# Nanobody mutations at a helical site on a tetratricopeptide repeat-containing protein

A surface that mixes hydrophobic side chains with exposed carboxylates poses a chemical problem: a binder must cover the nonpolar area without leaving polar groups buried and unpaired. The site studied here, on a tetratricopeptide repeat-containing protein from Enterobacterales, was such a surface, and the binder was a nanobody. All structures and changes in binding were computed from modelled interfaces, and none was measured.

Target sequence: MKKKIDTLREYAMNEDWHTAIKLAASFPRLGNEKIAITRAKEALVRPDFQIQLGRNPDLLLAEGIKALRNKYSF

Starting nanobody: QVQLVETGGGLVQAGGSLRLSCATSGFSLSTSSSGWYRQAPGKERELVASIWTFFPNYYADSVKGRFTISRDNAKNTISLEMNSLKPDDTAVYYCNIQDPMDDFVENWGQGTQVTVSS

Predicted starting complex, target first:
Amino acid sequence: MKKKIDTLREYAMNEDWHTAIKLAASFPRLGNEKIAITRAKEALVRPDFQIQLGRNPDLLLAEGIKALRNKYSF
Amino acid sequence: QVQLVETGGGLVQAGGSLRLSCATSGFSLSTSSSGWYRQAPGKERELVASIWTFFPNYYADSVKGRFTISRDNAKNTISLEMNSLKPDDTAVYYCNIQDPMDDFVENWGQGTQVTVSS
């Protein structure tokens, strides 16, 4: 059985950031990066909702990817 | 300086079509979010359609299936193809382009009038 962190690293290595964000958002302890990663996941799942709120889903995703890279040293 | 020029508006009968264009300069579209907005007299400006880098194009419910937004990065243009036009689509149409990484003042052109008669 493969650990989730190893799976996450594989997605990041392949630049599959959408899947990486969705997986990381399910982790129980995201620390300081939780808000950025969670908002990025919400943008991936419901981009139209974020747009209707006046948010920029590209920015939300970019900030989540940056947070993911910082937290796990990708 | 970012500059935006909207063209392609006009008077059209209900059921007709128009194609709006937005010429941009001083800015690269490849890293930007882009949208078409409209404002009818006495109403607030509303988002009609937008292009995103990492997400599908967005359309307001009132225009889904009738309007198509597109971007040509080589020509620095954004277009809005409008089909099956209704009198309720009558408004001044504006394009807006914003780099999500750049904190700058709102950039709007002068708009292009679209008038749909019955």

Numbering is sequential along each chain and follows no antibody scheme. Every mutation was made in the nanobody, and target residues are labelled as such. Each trial was built on and compared with the template, the best design up to that point.

## The CDR2 contact face

Trial 1 combined Trp52Gln + Phe55Ile. Trp52 had rested against target Ile51, Asn56, Pro57 and Asp58, while Phe55 covered a patch formed by target Ala43, Leu44, Pro47, Pro57, Asp58 and Leu61. Predicted affinity decreased sharply. The variant could not be placed reliably, perhaps because removing both rings cost too much nonpolar contact.

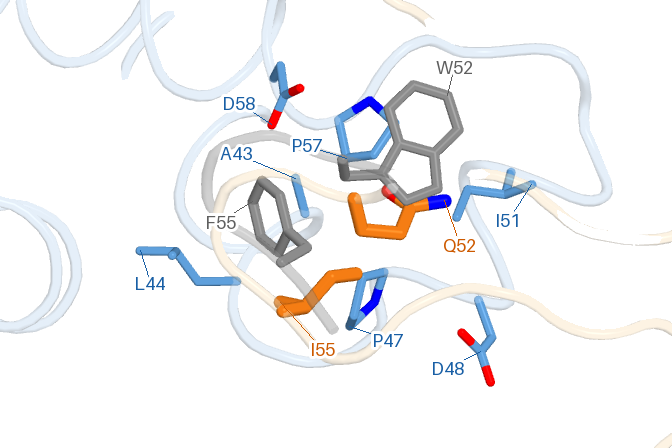
Trp52Gln + Phe55Ile laid onto the template pose near target Pro47, Ile51 and Pro57, with old side chains gray, new ones orange and target residues blue. Throughout, dashed lines are the polar contacts of just the one model drawn; the text follows the consensus of the predictions, so the two can differ.

In trial 2, Ser50Gly + Tyr58Gln altered a serine that grazed target Ile51 and a tyrosine lying against target Asp48, Ile51 and Gln52. The variant ranked lower. Its pose was uncertain, and the loss of the broad tyrosine ring was a plausible but unisolated cause.

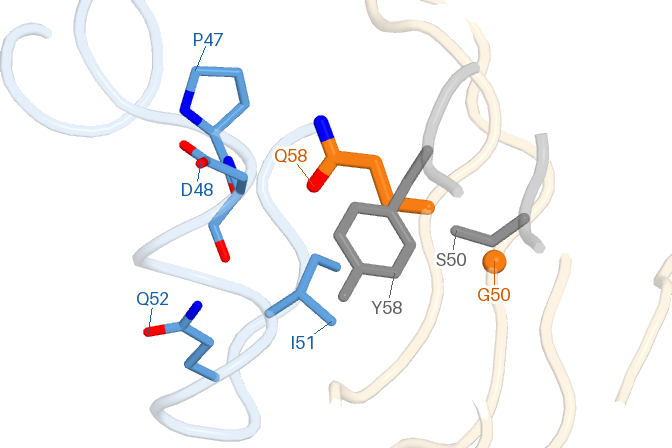
Ser50Gly + Tyr58Gln beside target Asp48, Ile51 and Gln52.

Trial 3 introduced Ser33Gln + Ser50Leu + Phe54Tyr. The serines had only brushed target Asn56 and Ile51, respectively; Phe54 had contacted target Asp58 and Leu61, with a backbone hydrogen bond to the aspartate. This design ranked far lower. No dependable complex emerged, and since every replacement was larger, crowding may have contributed.

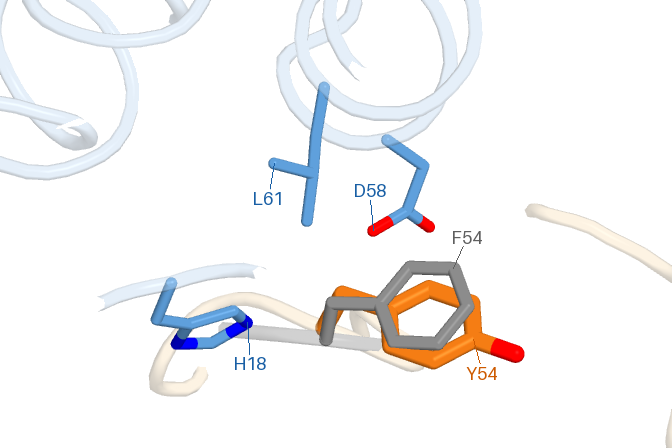
Phe54Tyr laid onto the template pose near target His18, Asp58 and Leu61.

Trial 4 tested Trp52Tyr alone, changing the ring that met target Ile51, Asn56, Pro57 and Asp58. Predicted affinity increased, and the variant became the template. Tyr52 kept these contacts except Asn56. Nanobody Ser33 gained a hydrogen bond to target Asp58 and Pro100 reached target Leu59, while Thr53 kept only its backbone bond and the packing between Phe54 and target Asp58 lapsed. The smaller ring may have let neighboring loops settle closer.

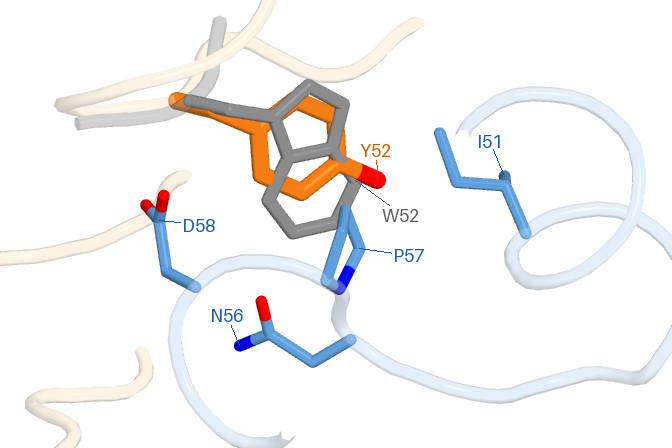
Trp52Tyr among target Ile51, Asn56, Pro57 and Asp58.

## The CDR2 backbone and the hydrophobic patch

Thr53Gln + Phe55Val, in trial 5, replaced a residue bonded through its backbone to target Asp58, along with the ring covering the patch. The pair underperformed in silico. Gln53 preserved the bond, but Val55 reached only target Pro47 and Pro57, and nanobody Ser33 lost its hydrogen bond. Valine was probably too short to span the patch.

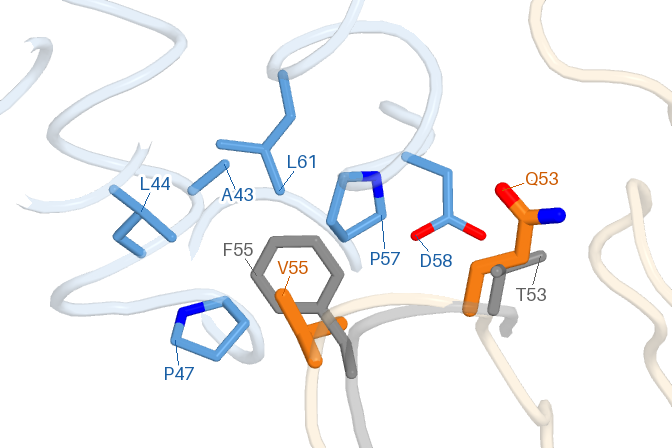
Thr53Gln + Phe55Val near target Leu44, Pro47, Pro57, Asp58 and Leu61.

Trial 6 made Thr53Ser + Phe55Glu + Tyr58Lys, at residues that had engaged target Asp58, the patch and the area around target Ile51, respectively. A large decrease in predicted affinity followed. The binding mode was unresolved. Glutamate would put a negative charge among nonpolar groups and near target Asp58, a likely penalty, although the other mutations could also have mattered.

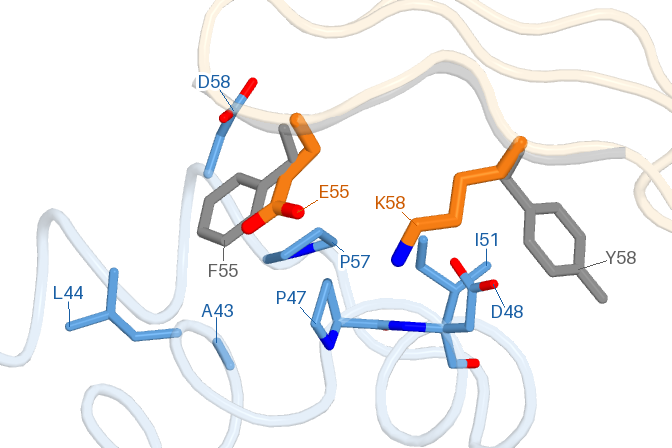
Phe55Glu + Tyr58Lys laid onto the template pose near target Pro47, Asp48, Ile51 and Asp58.

Trial 7 was the single mutation Thr53Pro, at a backbone hydrogen bond to target Asp58. It ranked far below the template. No trustworthy pose was obtained. Proline lacks an amide hydrogen and restricts backbone angles, so it may have removed that bond or distorted the loop.

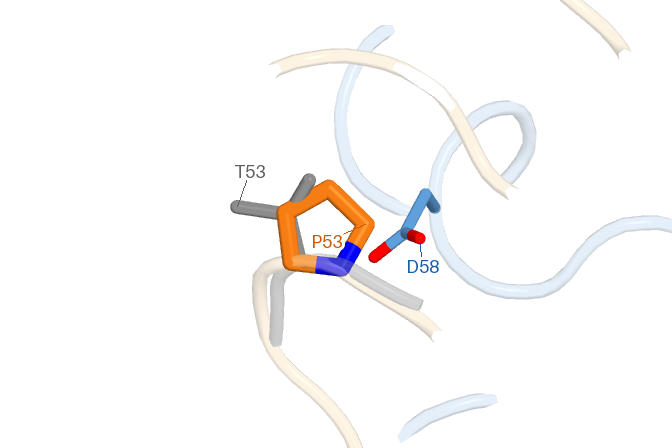
Thr53Pro beside target Asp58.

In trial 8, Tyr52Met + Tyr58Asn exchanged the tyrosines flanking target Ile51; Tyr52 had also touched target Pro57 and Asp58, and Tyr58 target Asp48 and Gln52. The design underperformed by a wide margin in silico. Its placement was unreliable, possibly because neither flexible methionine nor small asparagine offered a comparable flat surface.

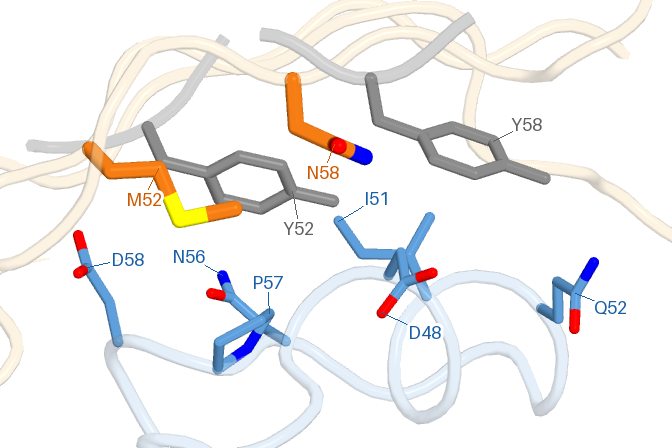
Tyr52Met + Tyr58Asn around target Asp48, Ile51, Pro57 and Asp58.

Trial 9 paired Thr53Ile + Phe55Leu, again at the backbone link to target Asp58 and the ring over the patch. Predicted affinity fell steeply. The model found no convincing arrangement. Both replacements were hydrophobic, suggesting that shape mattered as well as nonpolar character.

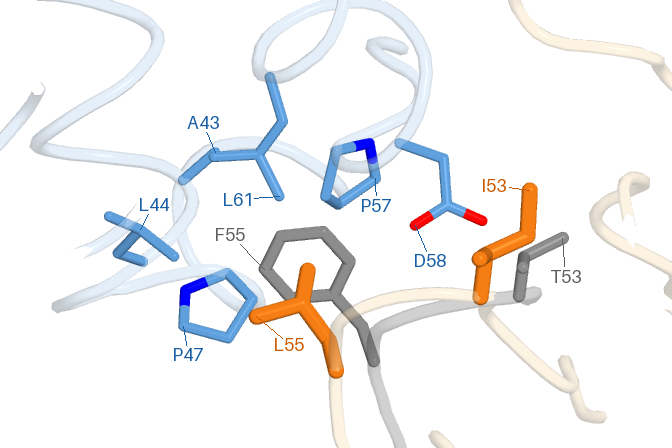
Thr53Ile + Phe55Leu near target Leu44, Pro47, Pro57, Asp58 and Leu61.

Trial 10 isolated Phe55Tyr, adding a hydroxyl to the ring that contacted target Ala43, Leu44 and their neighbors. The variant ranked much lower. With no credible pose to inspect, the likeliest inference was that the patch offered the hydroxyl neither room nor a hydrogen-bond partner.

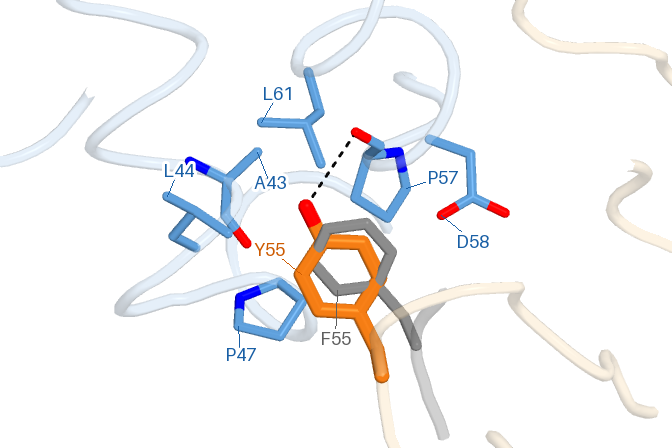
Phe55Tyr at the patch of target Ala43, Leu44, Pro47, Pro57, Asp58 and Leu61.

In trial 11, Ser33Arg + Phe55Leu changed a serine hydrogen-bonded to target Asp58 and, once more, the ring on the patch. Predicted affinity decreased greatly. The complex was poorly defined. Arginine can pair with aspartate, but any such benefit apparently failed to offset its bulk or the missing ring.

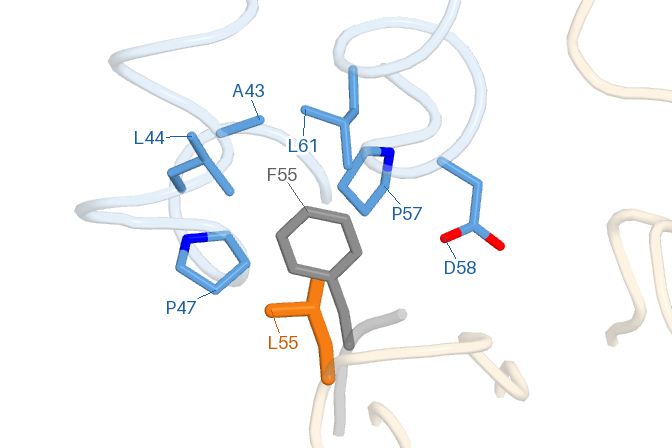
Phe55Leu laid onto the template pose near target Leu44, Pro47, Pro57 and Leu61.

## CDR1 and CDR3 around target Asn56 and Asp58

Trial 12 combined Ser33Thr + Asp103Gly. Ser33 had bonded to target Asp58, whereas Asp103 had no persistent target contact. The variant outperformed the template in silico and replaced it. Thr33 hydrogen-bonded to both target Asn56 and Asp58 and nestled against the asparagine, while Gly103 made no steady contact. Threonine's methyl may have added packing and oriented the hydroxyl, though an indirect effect of Gly103 could not be excluded.

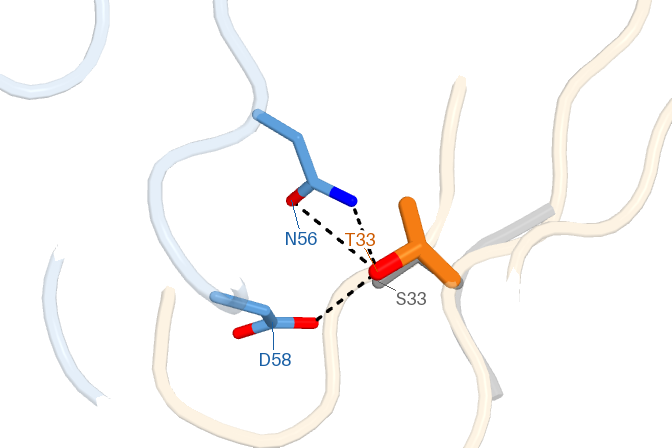
Ser33Thr beside target Asn56 and Asp58.

Trial 13 introduced Thr53Lys + Pro100Ile + Phe104Gly. Thr53 had made its backbone bond to target Asp58, Pro100 had touched target Asp58 and Leu59, and Phe104 had no lasting contact. The design ranked higher, and all three mutations were carried forward. Lys53 kept the bond, Ile100 extended to target Ala62, and Gly104 skimmed target Leu59. Nanobody Phe54 regained packing with target Asp58 and Gln98 met target Asn56, while Tyr58 lost target Asp48. Broader CDR3 contact or a positive charge near the aspartate could have helped, but neither was tested separately.

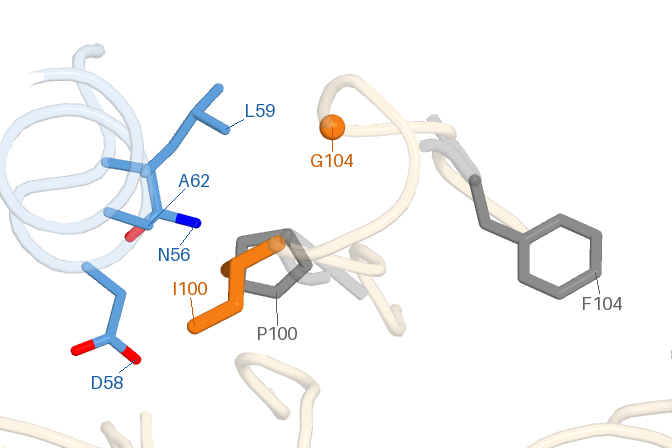
Pro100Ile + Phe104Gly near target Asn56, Asp58, Leu59 and Ala62.

## The aromatic positions of CDR2

Trial 14 applied Tyr52Asn + Phe55Tyr to the ring against target Ile51, Pro57 and Asp58 and to the ring on the patch. The variant ranked far lower. Its pose could not be established. Phe55Tyr alone had been costly on an earlier template and might have accounted for much of the loss.

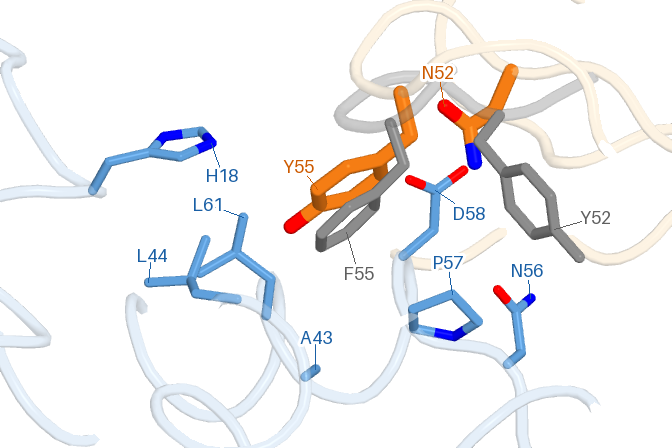
Tyr52Asn + Phe55Tyr laid onto the template pose near target Leu44, Asn56, Pro57 and Asp58.

In trial 15, Ser32Thr + Phe55Ile changed a residue in marginal contact with target Asp58, together with the phenylalanine spanning the patch. Predicted affinity decreased. Thr32 remained marginal, and Ile55, like valine before it, reached only target Pro47 and Pro57. Nanobody Phe54 gained a backbone bond to target His18 and contact with target Ala62 and Ile65, while Ile100 lost target Leu59. These gains apparently did not compensate for the partly uncovered patch.

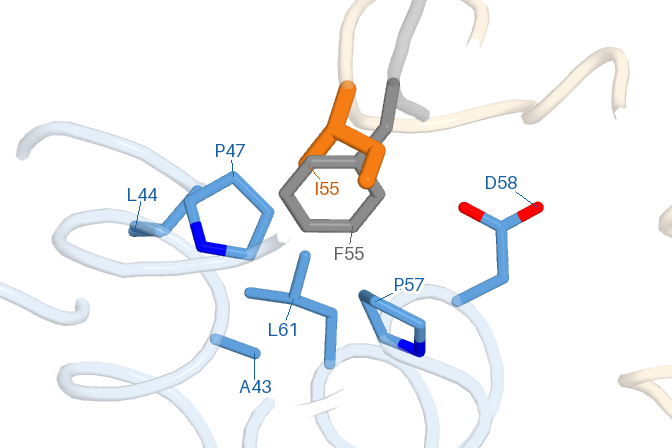
Phe55Ile near target Ala43, Leu44, Pro47, Pro57 and Leu61.

Trial 16 examined Tyr52Thr alone, where the ring had lain against target Ile51, Pro57 and Asp58. The mutant underperformed in silico. Thr52 retained only Asp58, although nanobody Phe54 again picked up target Ala62 and Ile65. Reach across to the target's isoleucine and proline therefore seemed important at position 52.

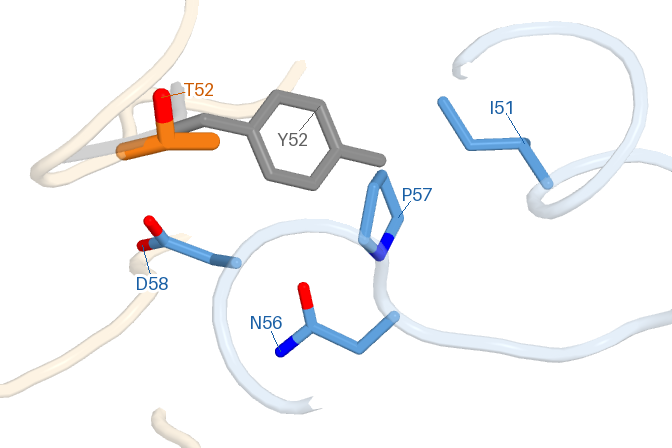
Tyr52Thr among target Ile51, Asn56, Pro57 and Asp58.

Trial 17 combined Ser28Asp + Phe54Trp. Ser28 had no stable target contact; Phe54 had touched target Asp58 and Leu61 and bonded to the aspartate through its backbone. Predicted affinity increased, making this the template. Trp54 kept those interactions and added target Ala62 and Ile65, while Asp28 formed no regular contact. The larger ring probably covered more of the helix with Tyr52 and Phe55 still in place, although its contribution was not isolated.

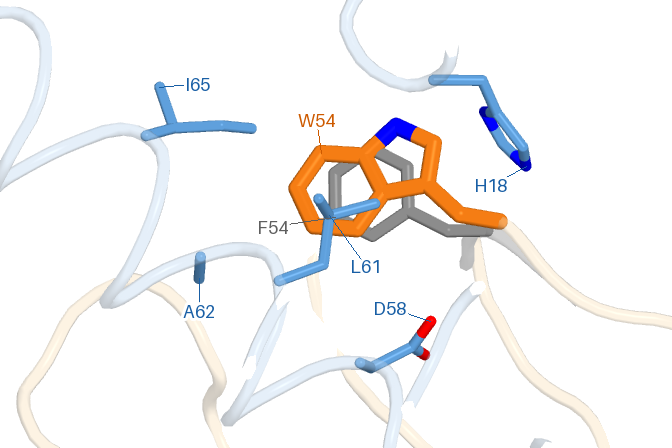
Phe54Trp near target Asp58, Leu61, Ala62 and Ile65.

Trial 18 made Thr33Ser + Tyr52Met + Tyr58Asn. Thr33 had bonded to target Asn56 and Asp58, Tyr52 had touched target Ile51, Pro57 and Asp58, and Tyr58 had met target Asp48 and Ile51. The variant ranked lower. Ser33 still touched target Asp58 but bonded only to Asn56, Met52 lost target Ile51, and Asn58 lost target Asp48. This thinning of contacts plausibly explained the decline.

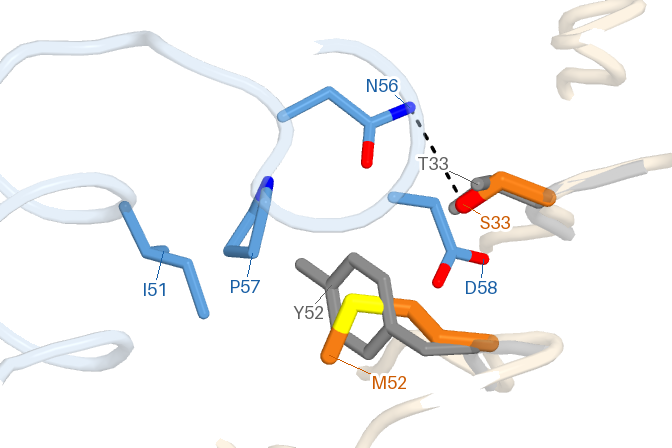
Thr33Ser + Tyr52Met near target Ile51, Asn56, Pro57 and Asp58.

## What the predictions favored

The best design was that of trial 17, carrying Ser28Asp + Ser33Thr + Trp52Tyr + Thr53Lys + Phe54Trp + Pro100Ile + Asp103Gly + Phe104Gly. It ranked far higher than the starting nanobody, and its interface was modelled with confidence.

Final nanobody: QVQLVETGGGLVQAGGSLRLSCATSGFDLSTSTSGWYRQAPGKERELVASIYKWFPNYYADSVKGRFTISRDNAKNTISLEMNSLKPDDTAVYYCNIQDIMDGGVENWGQGTQVTVSS

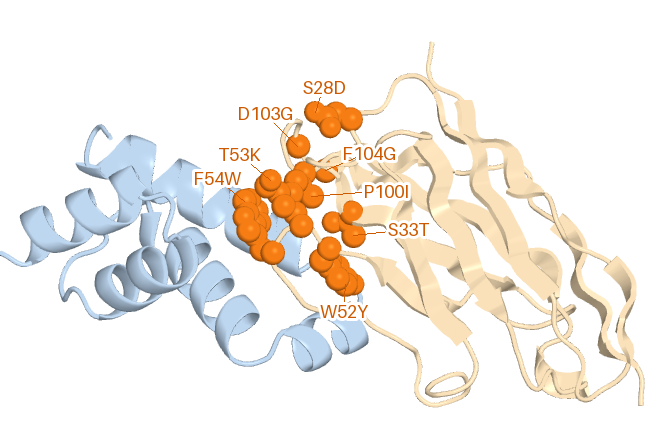
The final complex, with the target pale blue, the nanobody pale orange and side chains that differ from the start as orange spheres.

The predictions favored an aromatic CDR2 with a specific ring at each position. Phe55 covered the patch around target Leu44, Pro47 and Pro57, and every variant replacing it ranked lower. Tyr52 spanned target Ile51 and Pro57, outperforming both tryptophan and threonine. Trp54 extended along target Leu61, Ala62 and Ile65, and Tyr58 lay against target Asp48 and Ile51, although these two were tested only in combinations.

Target Asp58 was the polar hub, hydrogen-bonded by the backbone of nanobody positions 53 and 54 and by the small, hydroxyl-bearing Thr33. Nanobody Thr33 and Gln98 also bonded to target Asn56. In CDR3, Ile100 retained contact only with target Asp58 in the final model.

The predictions argued against proline at nanobody position 53, a hydroxyl on the ring at 55 and a short side chain at 52. Less directly, they disfavored aliphatic or charged residues at 55, long side chains at 33 and removal of the ring at 58.